Mutational analysis of a minibinder against a Methanosarcina acetivorans DUF86 domain-containing protein

The surface covered by the binder on this DUF86 domain-containing protein was largely helical, with aliphatic and tyrosine side chains lying among charged ones. All effects on binding described here, like the structures behind them, came from computational prediction and not from experiment.

Target sequence: MRQEVIDKLELLEGYIAVLKDLQQYSFEEIEQNYVLRGAVERYLQISLECMLDIGEIIISMEKIKRPQSYKEIFRTLGENGILPETFARKIEPAVGFRNILVHMYAKVEVDKLYEKLQNGIEDMEDFIEYVARFLAERED

Starting sequence of the 70-residue minibinder: MLSAAEEFEIVERARERFERRFRANGLRDVARLLREAREELKAELGPRHPLIPLAVLVFIEIYEEELRRR

Here is the predicted structure of the unmutated complex.
Amino acid sequence: MRQEVIDKLELLEGYIAVLKDLQQYSFEEIEQNYVLRGAVERYLQISLECMLDIGEIIISMEKIKRPQSYKEIFRTLGENGILPETFARKIEPAVGFRNILVHMYAKVEVDKLYEKLQNGIEDMEDFIEYVARFLAERED
Amino acid sequence: MLSAAEEFEIVERARERFERRFRANGLRDVARLLREAREELKAELGPRHPLIPLAVLVFIEIYEEELRRR
Repeated sequence: MRQEVIDKLELLEGYIAVLKDLQQYSFEEIEQNYVLRGAVERYLQISLECMLDIGEIIISMEKIKRPQSYKEIFRTLGENGILPETFARKIEPAVGFRNILVHMYAKVEVDKLYEKLQNGIEDMEDFIEYVARFLAERED
Repeated sequence: MLSAAEEFEIVERARERFERRFRANGLRDVARLLREAREELKAELGPRHPLIPLAVLVFIEIYEEELRRR
């Protein structure tokens, strides 16, 4: 299970690197190019899913009571010291955004997509750092 | 200016290199290997080529499939 978390953290780093490349496109380029817009949507979706998957693995690994829904995963991590509680509350709304991205018939406004691309990556990097620190502390 | 066939061959060769490298590393170091693949594609296609994020997505899916088989 520990190695499974490490492997997914490496994947998430890979997704973030591509999202950073995508940040170099203007709003207009993303709005006007269906291929670029689809890439932004897909990478945001799989990054958020990866973070949730990591959370579920840690909850199982630490024998914490499994939450009733996806939206409680980050809160559960905060309550159990894996993430700072303030950070966990900050990122909890990302589950709602992931749910919108999964539903292909729900229209995601390009300006909201662009805002998440420009402003959401730092939280993903912080998530990686908190999880890596948690794993390092438990190696003893 | 690259033709579509030339672009496809560049991506296919990058895929083959990526797969060889990650298998040689025991499926470790995927972040570094993805970074290397991205930089190689940027050098060959141009740093803003829209095929790059799509190619890397395919490489990621191949890696994830290999992880599931272990």

Initially, binder helix 2 lay against target E10, L11, A17 and D21, while helix 3 covered target Y15, V18, L22 and much of the face from V35 to Y43. Each design was made from the running best and compared with it. Residues belong to the binder unless assigned to the target.

1. A31->R, in helix 2, was predicted to diminish binding. The arginine exchanged packing on target E10 for a salt bridge with target E13, while neighboring V30 lost its hydrogen bond to target E10 and its contact with target L11. These losses may have outweighed the new bridge.

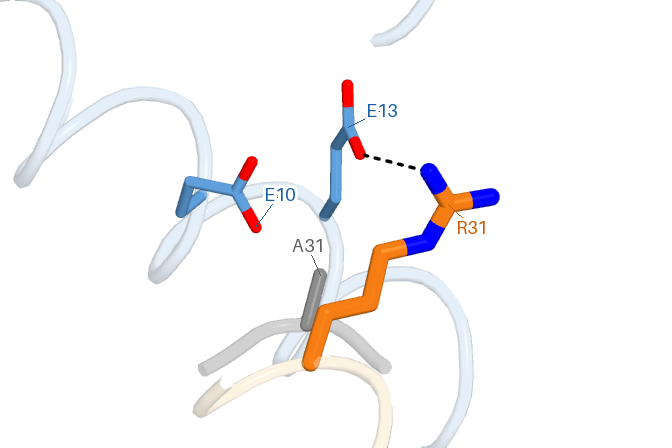
A31->R with target E10 and E13, showing the old side chain in gray, the new in orange and target residues in blue. Only one of the repeated predictions is pictured each time, with dashes for its possible hydrogen bonds; the text follows the consensus of the predictions, so the two can differ.

2. The loop mutation D29->V was expected to enhance affinity and gave the new running best. Aspartate had formed a backbone hydrogen bond with target E10 but also brought two negative charges together. Valine made no lasting contact, so relief of that repulsion was a plausible cause.

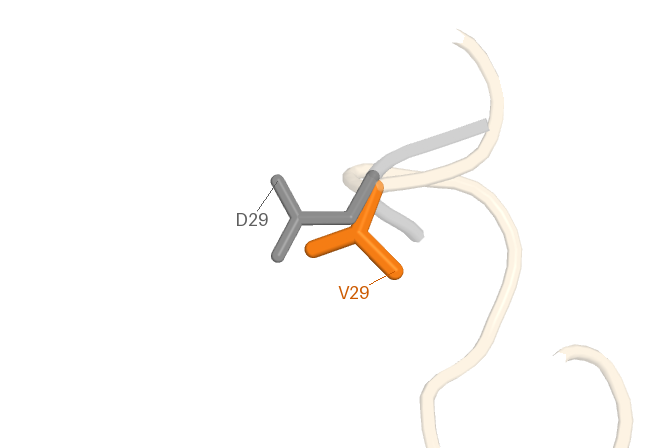
D29->V, with the old binder superimposed on the new pose.

3. Together, R38->L, P50->A and L57->A were predicted to destabilize the complex greatly. No reliable binding mode emerged. The mutations removed the side chains that had paired with target D21 (R38) and rested on target R42 and Y43 (L57), although their separate costs were unresolved.

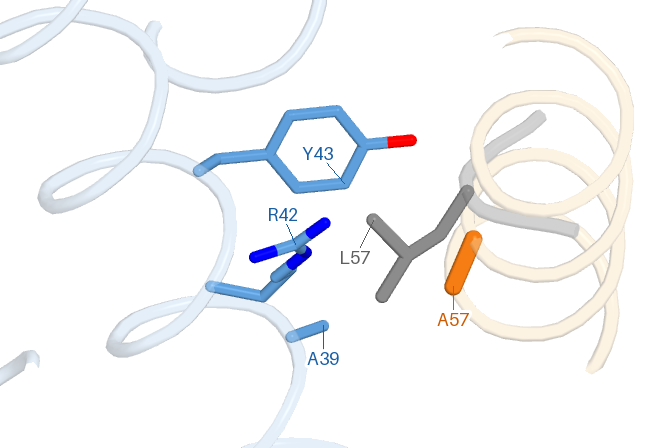
L57->A with target A39, R42 and Y43.

4. The design carrying F22->L, L54->Y and V58->A was predicted to bind more weakly. In helix 3, Y54 kept the leucine's contact with target V35, reached target A39 and hydrogen-bonded to the backbone of both. Positions 22 and 58 did not engage the target, but shrinking them may have loosened the binder's own packing.

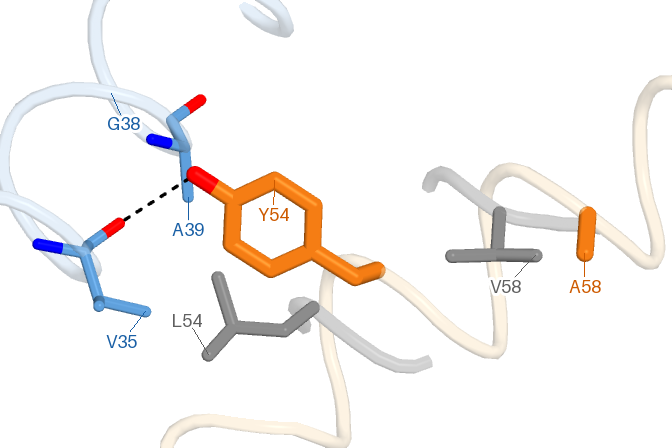
L54->Y and V58->A with target V35, G38 and A39.

5. V29->G, P50->L and L54->Y were predicted to boost binding, and all were carried forward. Whereas proline had only grazed target Y25, L50 lay against the hydrophobic target residues V35 and L36. Y54 repeated its contacts from design 4, and V30, beside the new glycine, regained its hold on target E10. Any of these changes could have contributed.

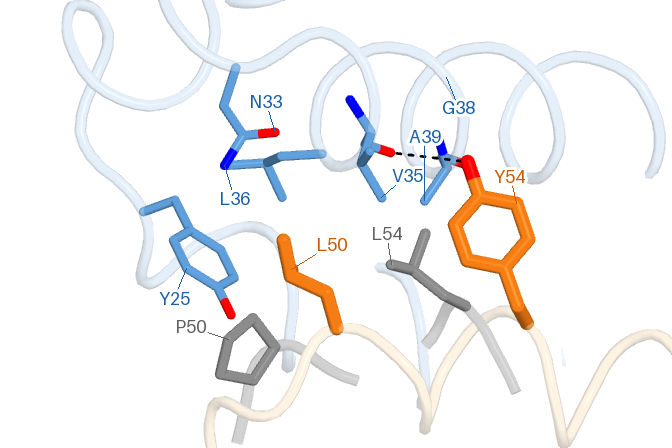
L54->Y and P50->L with target Y25, V35, L36 and A39.

6. V30->A, L34->I and R38->K, all in helix 2, were expected to reduce affinity sharply. Lysine preserved the salt bridge with target D21, but alanine lost the valine's packing on target E10 and L11, and position 34 lost a marginal contact with target G14. Reduced nonpolar contact was one possible cause.

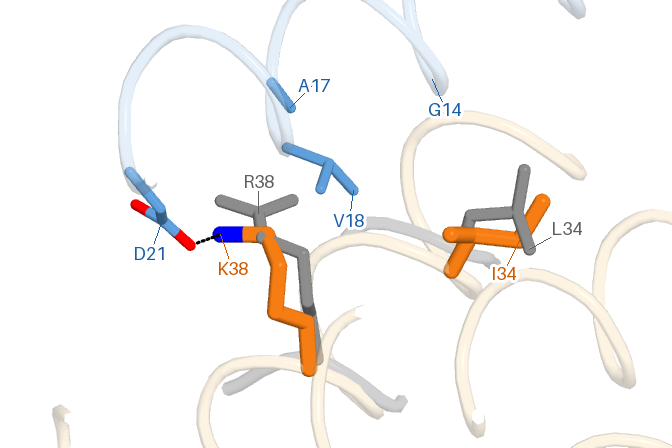
R38->K and L34->I with target G14, A17, V18 and D21.

7. L67->R, near the end of helix 3, was predicted to be strongly deleterious. The variant could not be placed reliably on the target, a result that the leucine's glancing contact with target D7 did not explain.

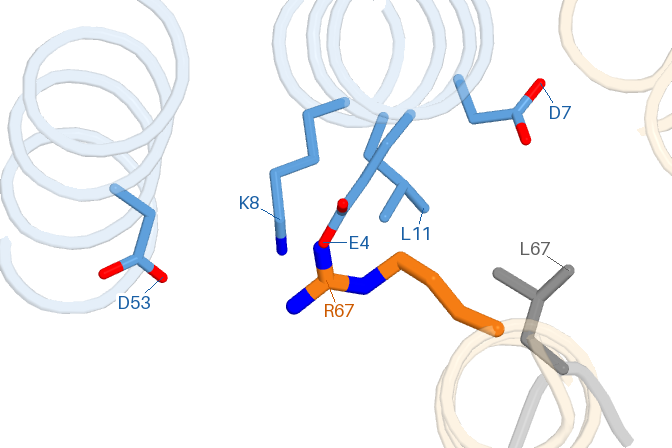
L67->R, superimposed on the earlier pose, with target D7, K8, L11 and D53.

8. V56->H, in helix 3, was predicted to diminish binding greatly. Histidine replaced hydrophobic packing on target V18 with a hydrogen bond to target Y43. V30 also separated from target E10, and L50 from target V35, suggesting that this interface accommodated the larger, polar ring poorly.

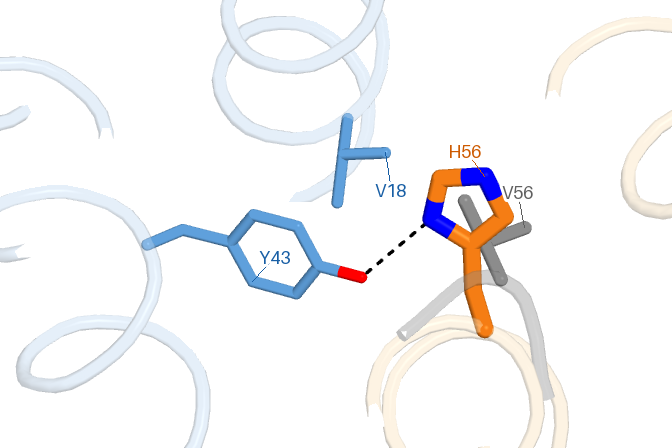
V56->H with target V18 and Y43.

9. With R38->K, L50->I and L57->I, the design was predicted to bind far more weakly, and its position was uncertain. The leucines had covered target V35, L36, R42 and Y43. Isoleucine branches closer to the backbone and may have fitted helix 3 less well, but no mutation was tested alone.

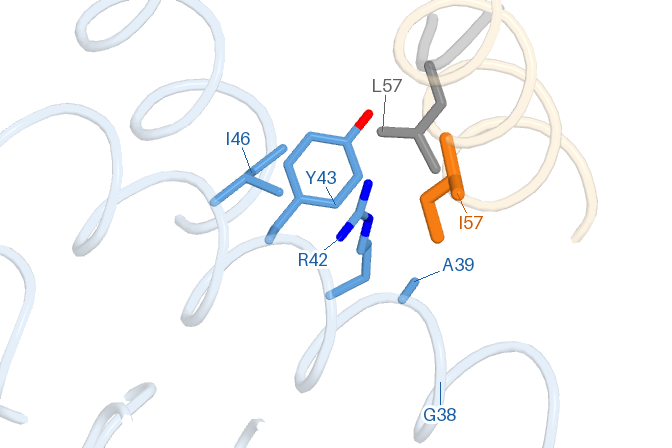
L57->I with target A39, R42, Y43 and I46.

10. R48->N, P53->F and V56->H were predicted to stabilize the complex and entered the running best. Proline had contacted target A39 and Y43, whereas the phenyl ring spread across target V18, D21, L22, Y25, L36 and A39. In the loop, N48 gave up the arginine's salt bridge with target E29. H56 again traded target V18 for a hydrogen bond to target Y43, but F53 and R38 now covered that valine, perhaps explaining the contrast with design 8.

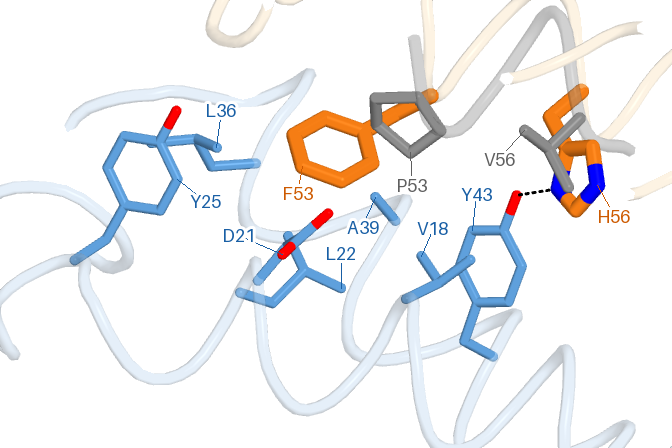
P53->F and V56->H with target V18, L22, Y25, L36 and Y43.

11. R28->Q, V30->L and F53->Y were expected to reduce affinity. Q28 lost faint contacts with target Q3 and D7, while L30 still met target L11. Y53 left target L36 and hydrogen-bonded to target D21, which lost its salt bridge with binder K42. The hydroxyl may have competed for that carboxylate.

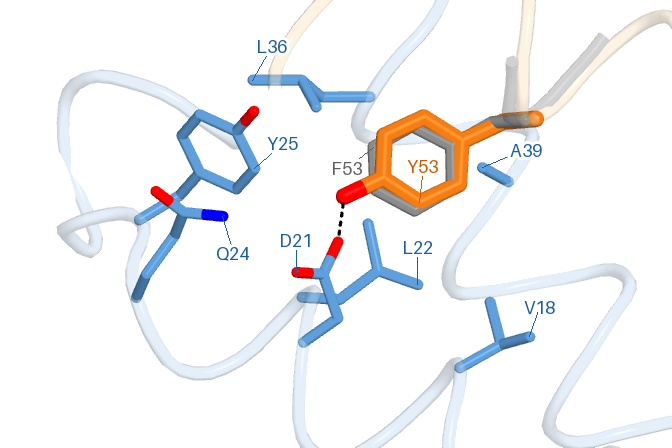
F53->Y with target V18, D21, L22, Y25 and L36.

12. L67->R, made on the current running best, was predicted to be neutral and was not retained. Leucine had brushed target K8, and arginine formed a salt bridge with target D53 while lying near that lysine, so attraction and repulsion may have cancelled. The difference from design 7 suggested a dependence on the surrounding sequence.

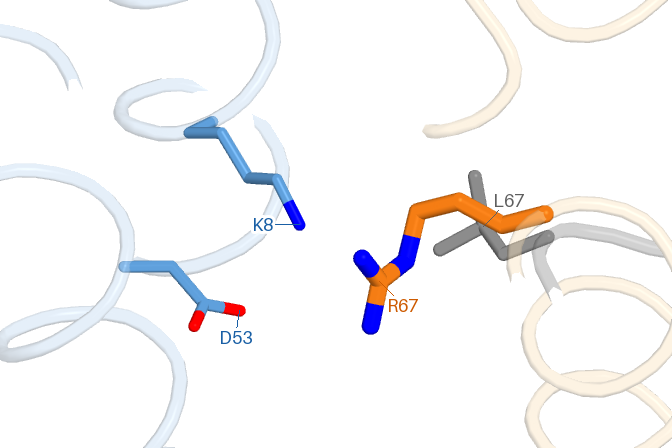
L67->R with target K8 and D53.

13. A4->E was predicted to leave binding essentially unchanged and was not kept. Neither side chain at this helix 1 position engaged the target consistently.

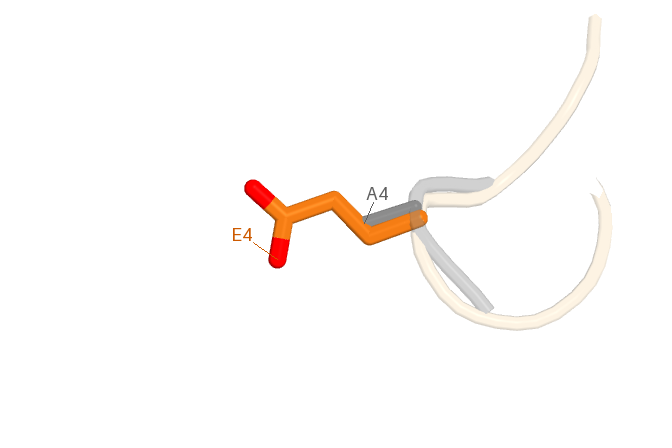
A4->E in the binder.

14. L57->F, E61->K and E64->Y were predicted to destabilize the complex severely, leaving no dependable arrangement of the chains. Both helix 3 glutamates had formed salt bridges with target R42. Removing them and placing a positive charge near that arginine probably contributed.

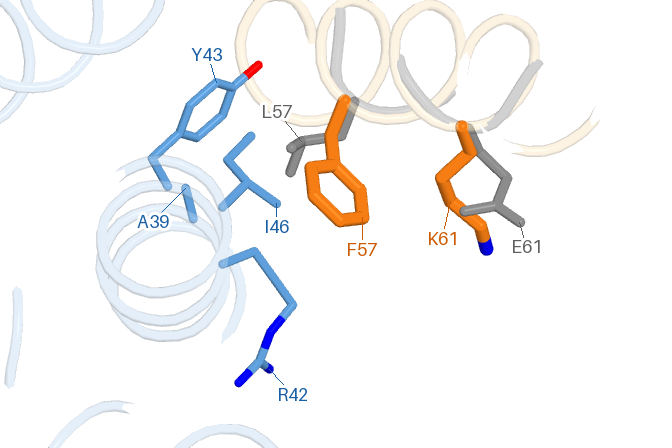
L57->F and E61->K with target A39, R42, Y43 and I46.

15. The combination of L50->V, L57->F and E64->F was predicted to be deleterious. V50 kept target L36 but touched target V35 instead of Y25, and both phenylalanines reached target I46. The added hydrophobic contact may not have repaid the loss of the salt bridge between E64 and target R42.

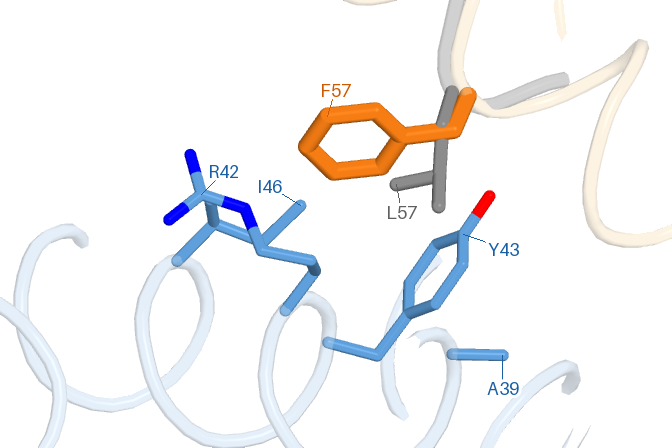
L57->F with target A39, R42, Y43 and I46.

16. L50->P, F53->D and Y63->K were expected to reduce affinity greatly, and no trustworthy complex was obtained. The original side chains had covered target L11 (Y63) and the patch around target Y25 and L36 (L50 and F53). Aspartate probably suited that mostly nonpolar patch poorly, particularly beside the negative target D21.

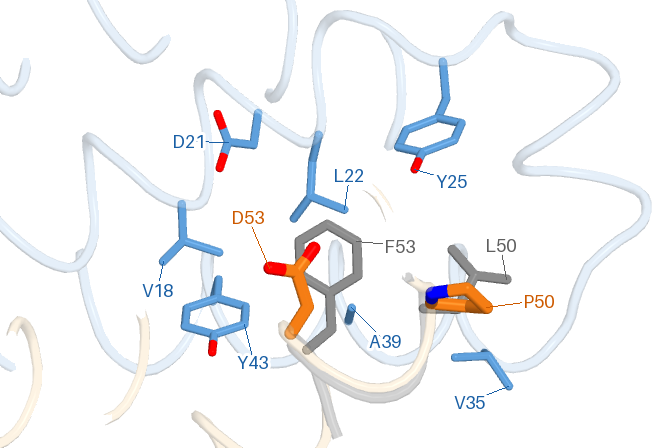
F53->D and L50->P, superimposed on the earlier pose, with target V18, D21, L22, Y25 and V35.

17. R38->T was predicted to diminish binding strongly. Arginine had lain across target V18 and paired with target D21, whereas threonine reached neither, and the bridge from K42 to target D21 also disappeared. This single mutation pointed to a need for length and positive charge here.

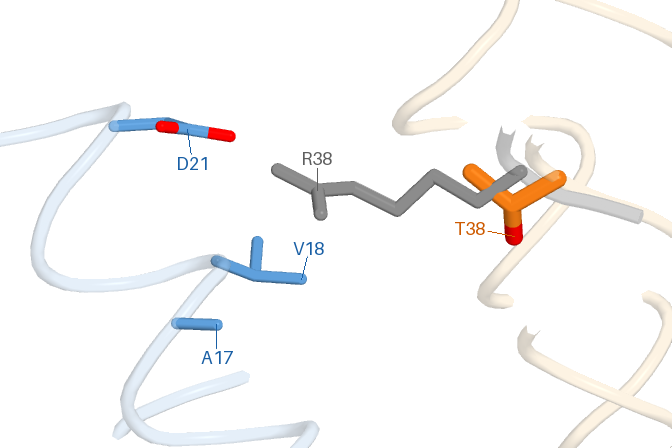
R38->T with target A17, V18 and D21.

18. The design with L50->F, F53->D and Y63->W was predicted to bind far more weakly and had no well-defined placement. Large aromatic residues at the positions that had faced target Y25, L36 and L11 did not avert the outcome seen in design 16. The shared F53->D was thus a likely, though unisolated, cause.

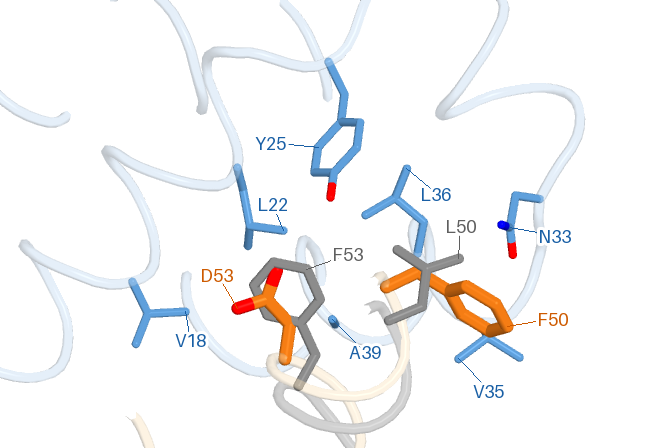
F53->D and L50->F with target V18, L22, Y25, V35 and L36.

Design 10 was the best overall and was predicted to bind far more tightly than the starting binder, with a confidently modelled interface. It carried D29->G, R48->N, P50->L, P53->F, L54->Y and V56->H.

Final sequence: MLSAAEEFEIVERARERFERRFRANGLRGVARLLREAREELKAELGPNHLLIFYAHLVFIEIYEEELRRR

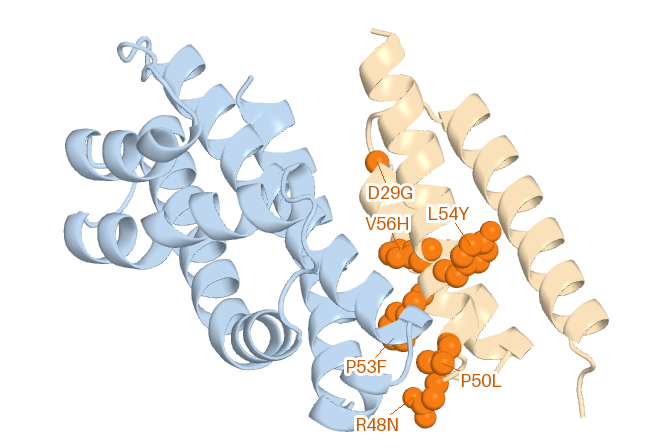
The final complex, with the target in pale blue, the binder in pale orange and side chains differing from the start as orange spheres.

The predictions favored a hydrophobic face on helix 3, with phenylalanine at 53 against target V18, L22, Y25, L36 and A39, flanked by leucines at 50 and 57. I60 extended this face to target Y15, Y43 and I46, while V30, a small A31 and Y63 covered target L11. Histidine at 56, bonded to target Y43, was accepted only alongside F53 and N48. The predictions also favored complementary charges, with long basic side chains at 38 and 42 for target D21 and glutamates at 61 and 64 for target R42. They disfavored aspartate at 29 near target E10, arginine at 31 and a short side chain at 38, as well as combinations that placed aspartate at 53, replaced L57 or removed the acidic partners of target R42.